The site studied on RelE, an addiction module toxin from Desulfosporosinus, posed a problem of mixed chemistry. Its largely helical surface placed aromatic and aliphatic side chains beside charges of both signs, so a binder had to cover nonpolar surface without stranding the charged groups nearby. All structures and outcomes described here were computed, and none was tested by experiment.

The target sequence was: MNIVPTNTFDQDVRDYIRKKKYRHIEDDLYDDIFKCLINDILIGDEIKGLNLSQSEHVYPARAKHTSVNVGKTNGFRLIYLYSESLSKIYLLTVYSKKDHETISKAEIKRIIKTYL

The starting design, a 93-residue helical minibinder, was: NRRARRRRKYRRILRMFRRIRRSGNEEQYFFELLWLIWKARIALLDIENDDEDDDDDDDDEDEEEDEELKKELKKLLKEMQAIYEELAERRNQ

This is the structural model for those sequences.
């Protein structure tokens, strides 16, 4: 599976490191999410209602947030799109539950339109 | 110092990739390669979007070192990305 981070996702990570001093975010996402995805293990419950093609599926993955000492339930959320037809996973965005409410479907669609 | 911490991170990324390349067995390090590529992308964003200044960085030697490390990191990222994409294609087959 080819994993493709988007510029939106990378900027989210960089902002958390620089502005919130979450210096462990890279390791947290790698340990809990990247290791699964690179082994073709799709984690999270599919987000429906995005009006995507049948080969495209969006999931919210969870990771611990060790910079503030919380586990997966209150840690990071990484939204990714799996394209079965392309055999690719696009990392769309990430947010911290401590700092943000759940991302809207409208915002997810906007990010997808920008990169896909 | 934020610039010094940034330079140490860049040098670590460069060292880790060079170790993988010297091993002659990049396929064995497929996970690490993805992680290094991603960390390199984050590092380049930090250099290109250095808008937050809350400390004095008035060392001209630091500016020259930053520019040289940026060039090396861009070259490394291009090489790592090509290797990763080839390995990822093999795993899809």
């Amino acid at each position: 599976m080819n994993i493709v981070p988007t510029n939106t996702f990378d900027q989210d990570v960089r902002d958390y490191i620089r502005k919130k001093k979450y210096r462990h975010i890279e390791d947290d996402l790698y340990d809990d999410i990247f290791k699964c995805l690179i082994n073709d293990i799709l984690i999270g419950d599919e987000i429906k209602g995005l009006n995507l093609s049948q080969s495209e599926h969006v999931y919210p993955a969870r990771a611990k947030h060790t910079s503030v000492n919380v586990g997966k339930t209150n840690g990071f959320r990484l939204i990714y799109l799996y394209s079965e037809s392309l055999s690719k996973i696009y990392l769309l965005t990430v947010y911290s539950k401590k700092d943000h409410e759940t991302i809207s479907k409208a915002e997810i669609k906007r990010i997808i339109k920008t990169y896909l | 110092n934020r610039r010094a911490r940034r330079r140490r991170k860049y040098r670590r990324i460069l060292r880790m990739f060079r170790r993988i390349r010297r091993s002659g067995n990049e396929e064995q390090y497929f996970f690490e390669l993805l992680w290094l590529i991603w960390k390199a992308r984050i590092a380049l964003l930090d250099i290109e979007n250095d808008d937050e200044d809350d400390d004095d960085d008035d060392d001209d030697e630091d500016e020259e070192e930053d520019e040289e490390l940026k060039k090396e990191l861009k070259k490394l990222l291009k090489e790592m990305q090509a290797i990763y994409e080839e390995l990822a294609e093999r795993r899809n087959q």

The binder's second helix lay along the site, with W38 against target P5, F9, V13, E26, L29 and F34. Its first helix faced target R18, R23 and E26. Each round mutated the current lead, meaning the best design so far, at two positions, so no outcome could be assigned to one mutation alone.

The first variant, carrying D to Y at position 50 and Y to L at position 84, was predicted to bind less strongly than the starting design. Binder D50 had formed a salt bridge with target R18, whereas tyrosine only grazed R14 and R18. Leucine, lacking a hydroxyl, lost the hydrogen bond from binder Y84 to the backbone of target I3.

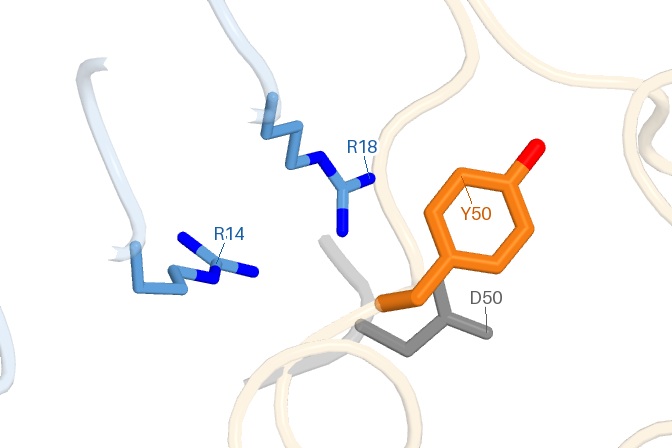
D to Y at position 50 beside target R14 and R18, with the old side chain gray, the new one orange and target residues blue, as in all close-ups. Here and below, any dashes link polar atoms that lie close in one sampled model; some don't hold up in repeat predictions, and the text doesn't count them.

Round 2 checked F to N at position 30 with R to Y at position 41, and in silico the pair looked like a downgrade. Binder F30 had rested on target I38, while R41 had hydrogen-bonded to target N7 and the P5 backbone and paired with D10. The variant could not be placed reliably, so the loss of nonpolar contact and charge was only a plausible cause.

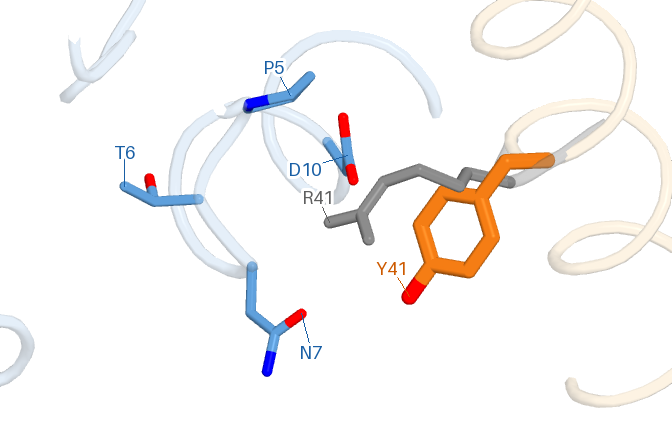
R to Y at position 41, with target P5, T6, N7 and D10.

With K to M at position 9 and I to V at position 42, the complex was expected to be less stable. Methionine could not replace the salt bridge from binder K9 to target E26, and valine offered less bulk where I42 had met target D10, V13 and R14. The new contacts were unknown, as the binding geometry was uncertain.

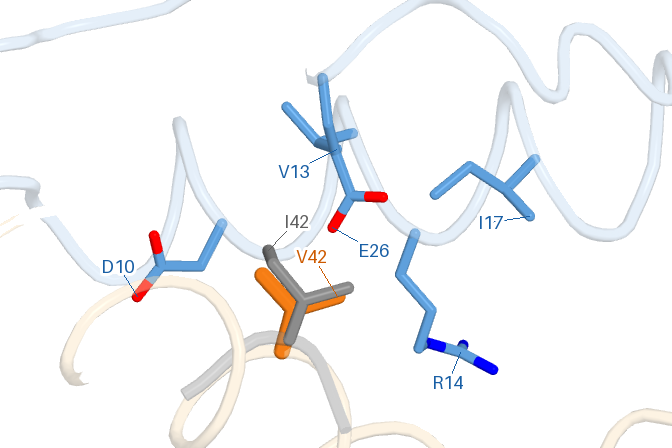
I to V at position 42, with target D10, V13, R14, I17 and E26.

Round 4 evaluated E to A at position 32 and R to F at position 41, giving much weaker predicted binding and no dependable pose. Binder E32 had only brushed target Y30. Both aromatic replacements of R41 removed the charge facing target D10, which suggested that this pairing mattered in the starting design.

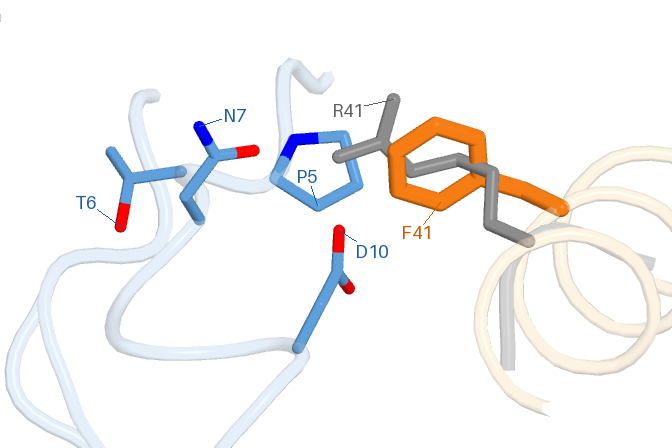
R to F at position 41, with target P5, T6, N7 and D10.

The variant with R to A at position 2 and F to W at position 30 was predicted to bind less strongly. Alanine removed a positive charge near target R18 but made no lasting contact. Tryptophan lay on target I38 as phenylalanine had, and binder W35 gained contact with target D27. These changes did not explain the decline.

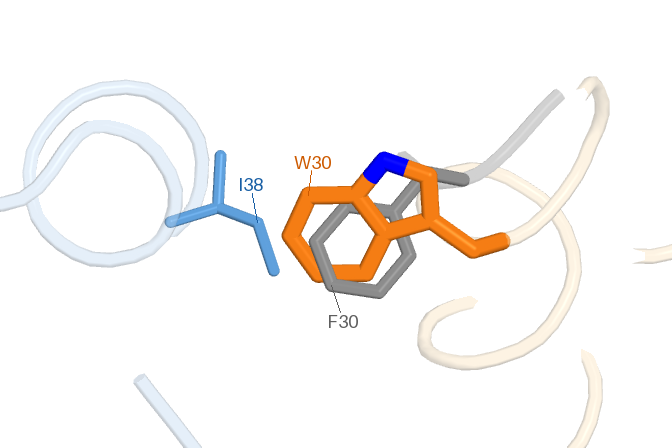
F to W at position 30, with target I38.

Checked in silico, R to Y at position 5 with W to F at position 35 looked like an upgrade. Binder R5 had held its positive charge near target R23, and tyrosine replaced this likely repulsion with packing against the same residue. Binder F35 kept the contact with target Y30 and added E26, although binder K39 lost its salt bridge to E26. Both mutations were carried forward in the new lead.

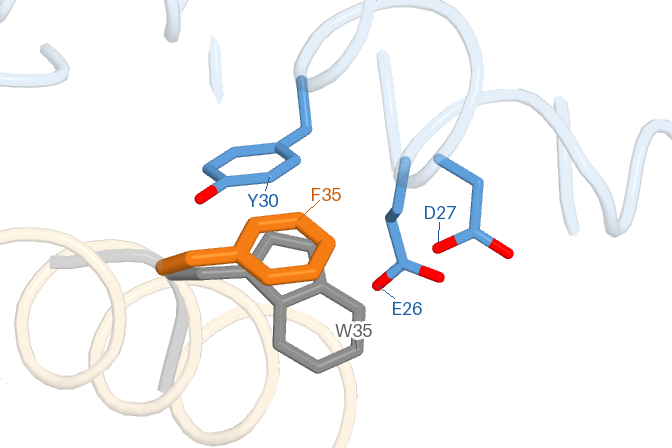
W to F at position 35, with target E26, D27 and Y30.

Once the lead acquired F to W at position 30 and N to Q at position 49, the modelled complex was far more stable. Binder F30 had lost steady contact in this background, and the larger tryptophan reached target I38. Binder N49 had made a backbone hydrogen bond with target R18; the longer glutamine made one with R14 and also bonded to Q11. Elsewhere, binder F31 gained contact with target Y30, and D46 paired with target R14.

This variant became the current lead. Since W30 had also appeared in the unfavorable round 5, its value may have depended on the accompanying mutations, or the gain may have come from Q49.

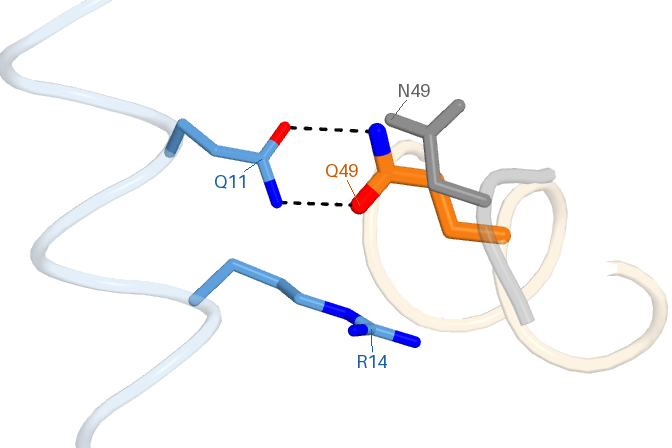
N to Q at position 49, with target Q11 and R14.

Round 8 evaluated Y to F at position 5 and L to F at position 45, and predicted binding fell far below that of the current lead. In the lead, binder Y5 touched target I17 and R23, but phenylalanine kept only R23. Binder F45 retained target R14 and lost D10, while W30 left target I38. The bulkier ring at position 45 may have changed how the helix sat.

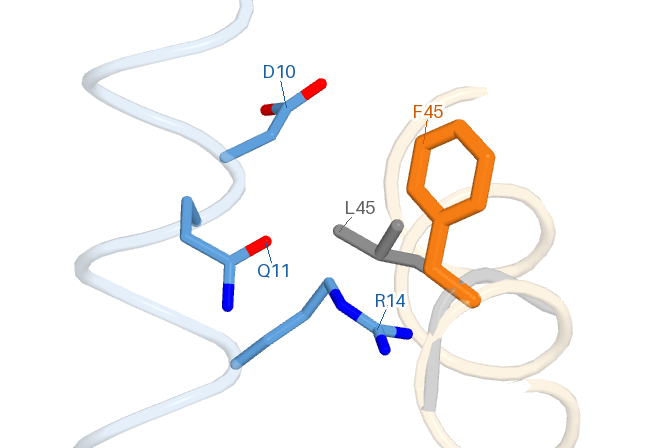
L to F at position 45, with target D10, Q11 and R14.

The variant bearing R to M at position 2 and W to F at position 38 was expected to bind less strongly. Methionine preserved the packing on target R18 without the like charge. Binder F38 still met target F9, V13, E26 and F34, but lost P5 and the hydrogen bond to D10. The smaller ring, which lacks the indole NH, was the likelier cause.

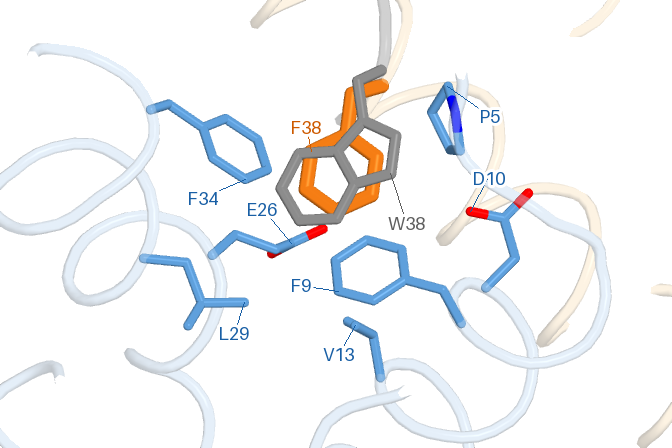
W to F at position 38, with target P5, F9, D10, V13, E26, L29 and F34.

In silico, R to K at position 12 with F to V at position 35 looked like a downgrade. Lysine kept the charge of binder R12 but not its salt bridge to target D27, perhaps for lack of reach. Binder F35 had spanned target E26, Y30 and F34, whereas valine touched only Y30. Gains elsewhere, including a restored bond from binder R41 to the target P5 backbone, apparently did not compensate.

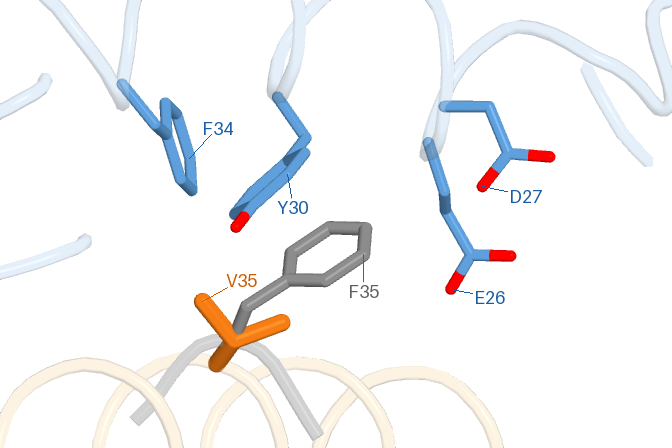
F to V at position 35, with target E26, D27, Y30 and F34.

Given R to N at position 12 and W to K at position 38, the complex was predicted to be far less stable, and its arrangement was unresolved. Asparagine could not form a salt bridge with target D27. Lysine put a flexible, charged chain where the indole had covered target P5, F9, V13 and F34, presumably a poor match for that nonpolar patch.

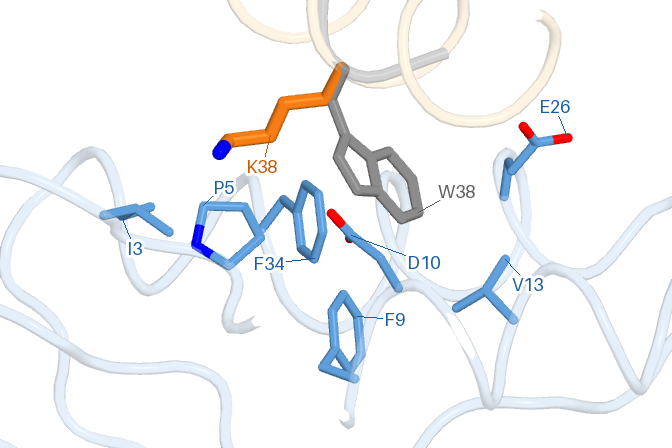
W to K at position 38, with the variant laid onto the earlier design's pose beside target I3, P5, F9, D10, V13, E26 and F34.

Round 12 evaluated Y to I at position 5 and F to L at position 35, and the binder was computed to bind much more weakly than the current lead. Isoleucine held neither target I17 nor R23, and leucine, like valine before it, reached only target Y30. Despite new salt bridges elsewhere, aliphatic chains seemed unable to replace the broad faces of these rings.

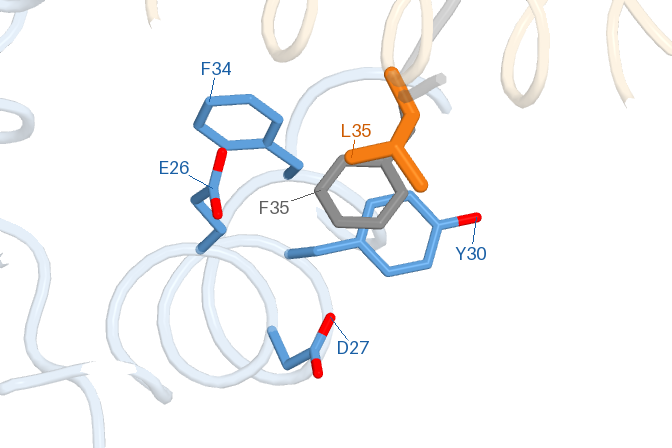
F to L at position 35, with target E26, D27, Y30 and F34.

The variant with E to R at position 32 and I to L at position 42 was predicted to bind far less strongly. Arginine, like glutamate, scarcely met target Y30. Leucine kept target D10 and V13 and added E26, but binder R2 lost its packing on target R18, and W30 lost target I38. Altered branching may have shifted the helix, though the contacts hardly accounted for so large a drop.

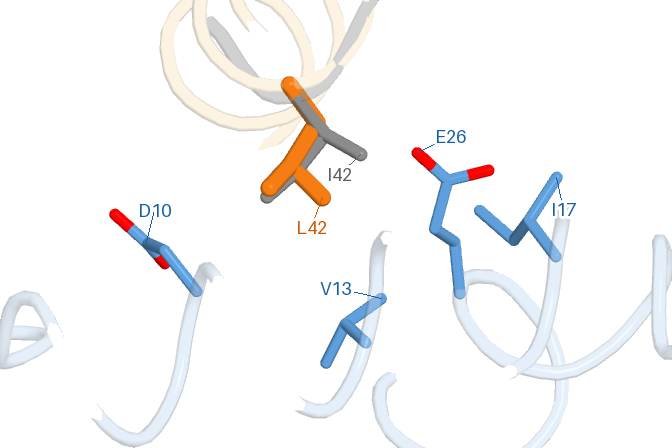
I to L at position 42, with target D10, V13, I17 and E26.

When checked in silico, E to R at position 32 with L to R at position 45 looked like a large downgrade. Binder L45 had lain against target D10 and R14. Arginine might have paired with the former but been repelled by the latter; without a trustworthy pose, this could not be separated from the charge reversal at position 32.

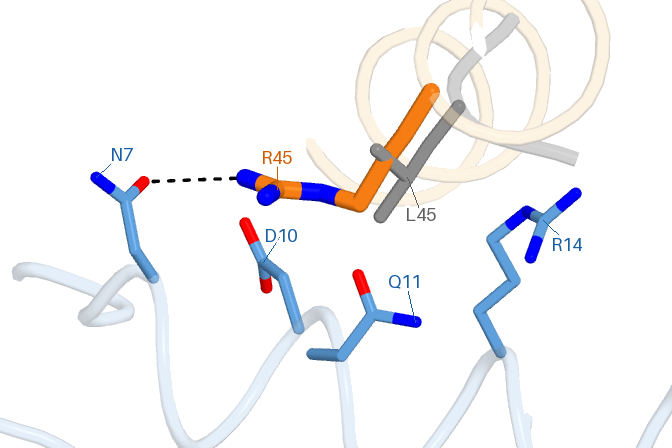
L to R at position 45, with target N7, D10, Q11 and R14.

With F to M at position 35 and L to A at position 45, the complex was expected to be much less stable. No clear binding mode emerged. Methionine removed the ring that had spanned target E26, Y30 and F34, and alanine was probably too short to cover target D10 and R14.

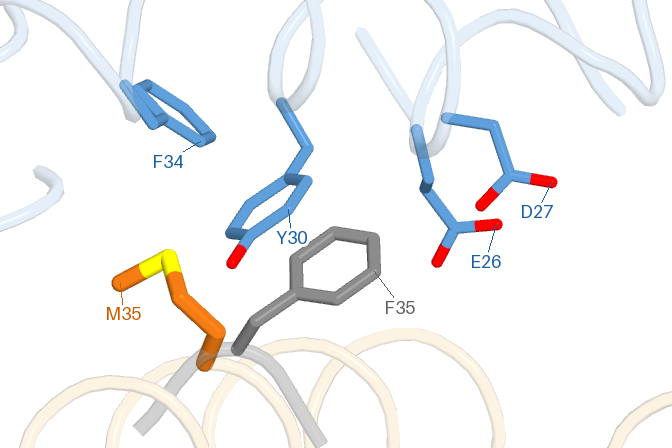
F to M at position 35, with target E26, D27, Y30 and F34.

Round 16 evaluated I to N at position 42 and Q to W at position 49, and predicted binding was far weaker than the current lead's. Asparagine exchanged packing on target D10 and V13 for a hydrogen bond to E26. Tryptophan leaned on target Q11 but lost the glutamine's hydrogen bonds. The salt bridges from binder D46 and D50 to target R14 and R18 also disappeared, suggesting disruption along this end of the helix.

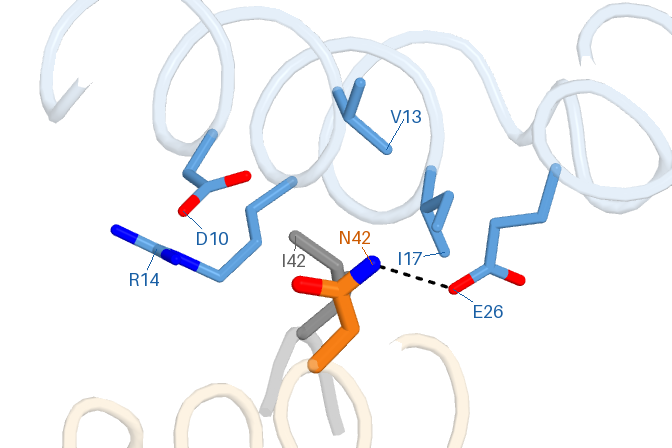
I to N at position 42, with target D10, V13, R14, I17 and E26.

The best design overall was the lead from round 7, which carried Y5, W30, F35 and Q49. Its interface was modelled with confidence, and it was predicted to bind far more strongly than the starting design.

Its sequence was: NRRAYRRRKYRRILRMFRRIRRSGNEEQYWFELLFLIWKARIALLDIEQDDEDDDDDDDDEDEEEDEELKKELKKLLKEMQAIYEELAERRNQ

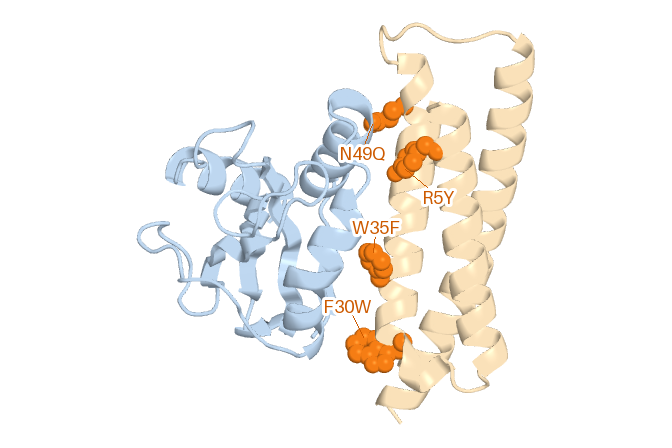
The whole final complex, with the target pale blue, the binder pale orange and side chains that differ from the start as orange spheres.

Within the limits of paired mutations, the predictions favored an aromatic core on the binder. W38 covered the target's nonpolar patch while bonding to D10, F35 spanned target E26, Y30 and F34, and W30 and F31 met target I38. Binder Y5 lay on target I17 and R23, in place of a like charge. Mid-sized aliphatic side chains suited the next stretch, with I42 against target D10 and V13 and L45 against target D10 and R14.

Around this core, the favored design had complementary polar groups. Binder K9, R12 and K39 paired with target E26 or D27, the acidic D46, D50, D53 and D55 paired with target R14 or R18, and Q49 bonded to target Q11 and R14. The predictions argued against nonaromatic residues at binder positions 5 and 35, a smaller or charged residue at 38, changes of size or shape at 42 and 45, and large rings in place of the polar side chains at 41, 49 and 50.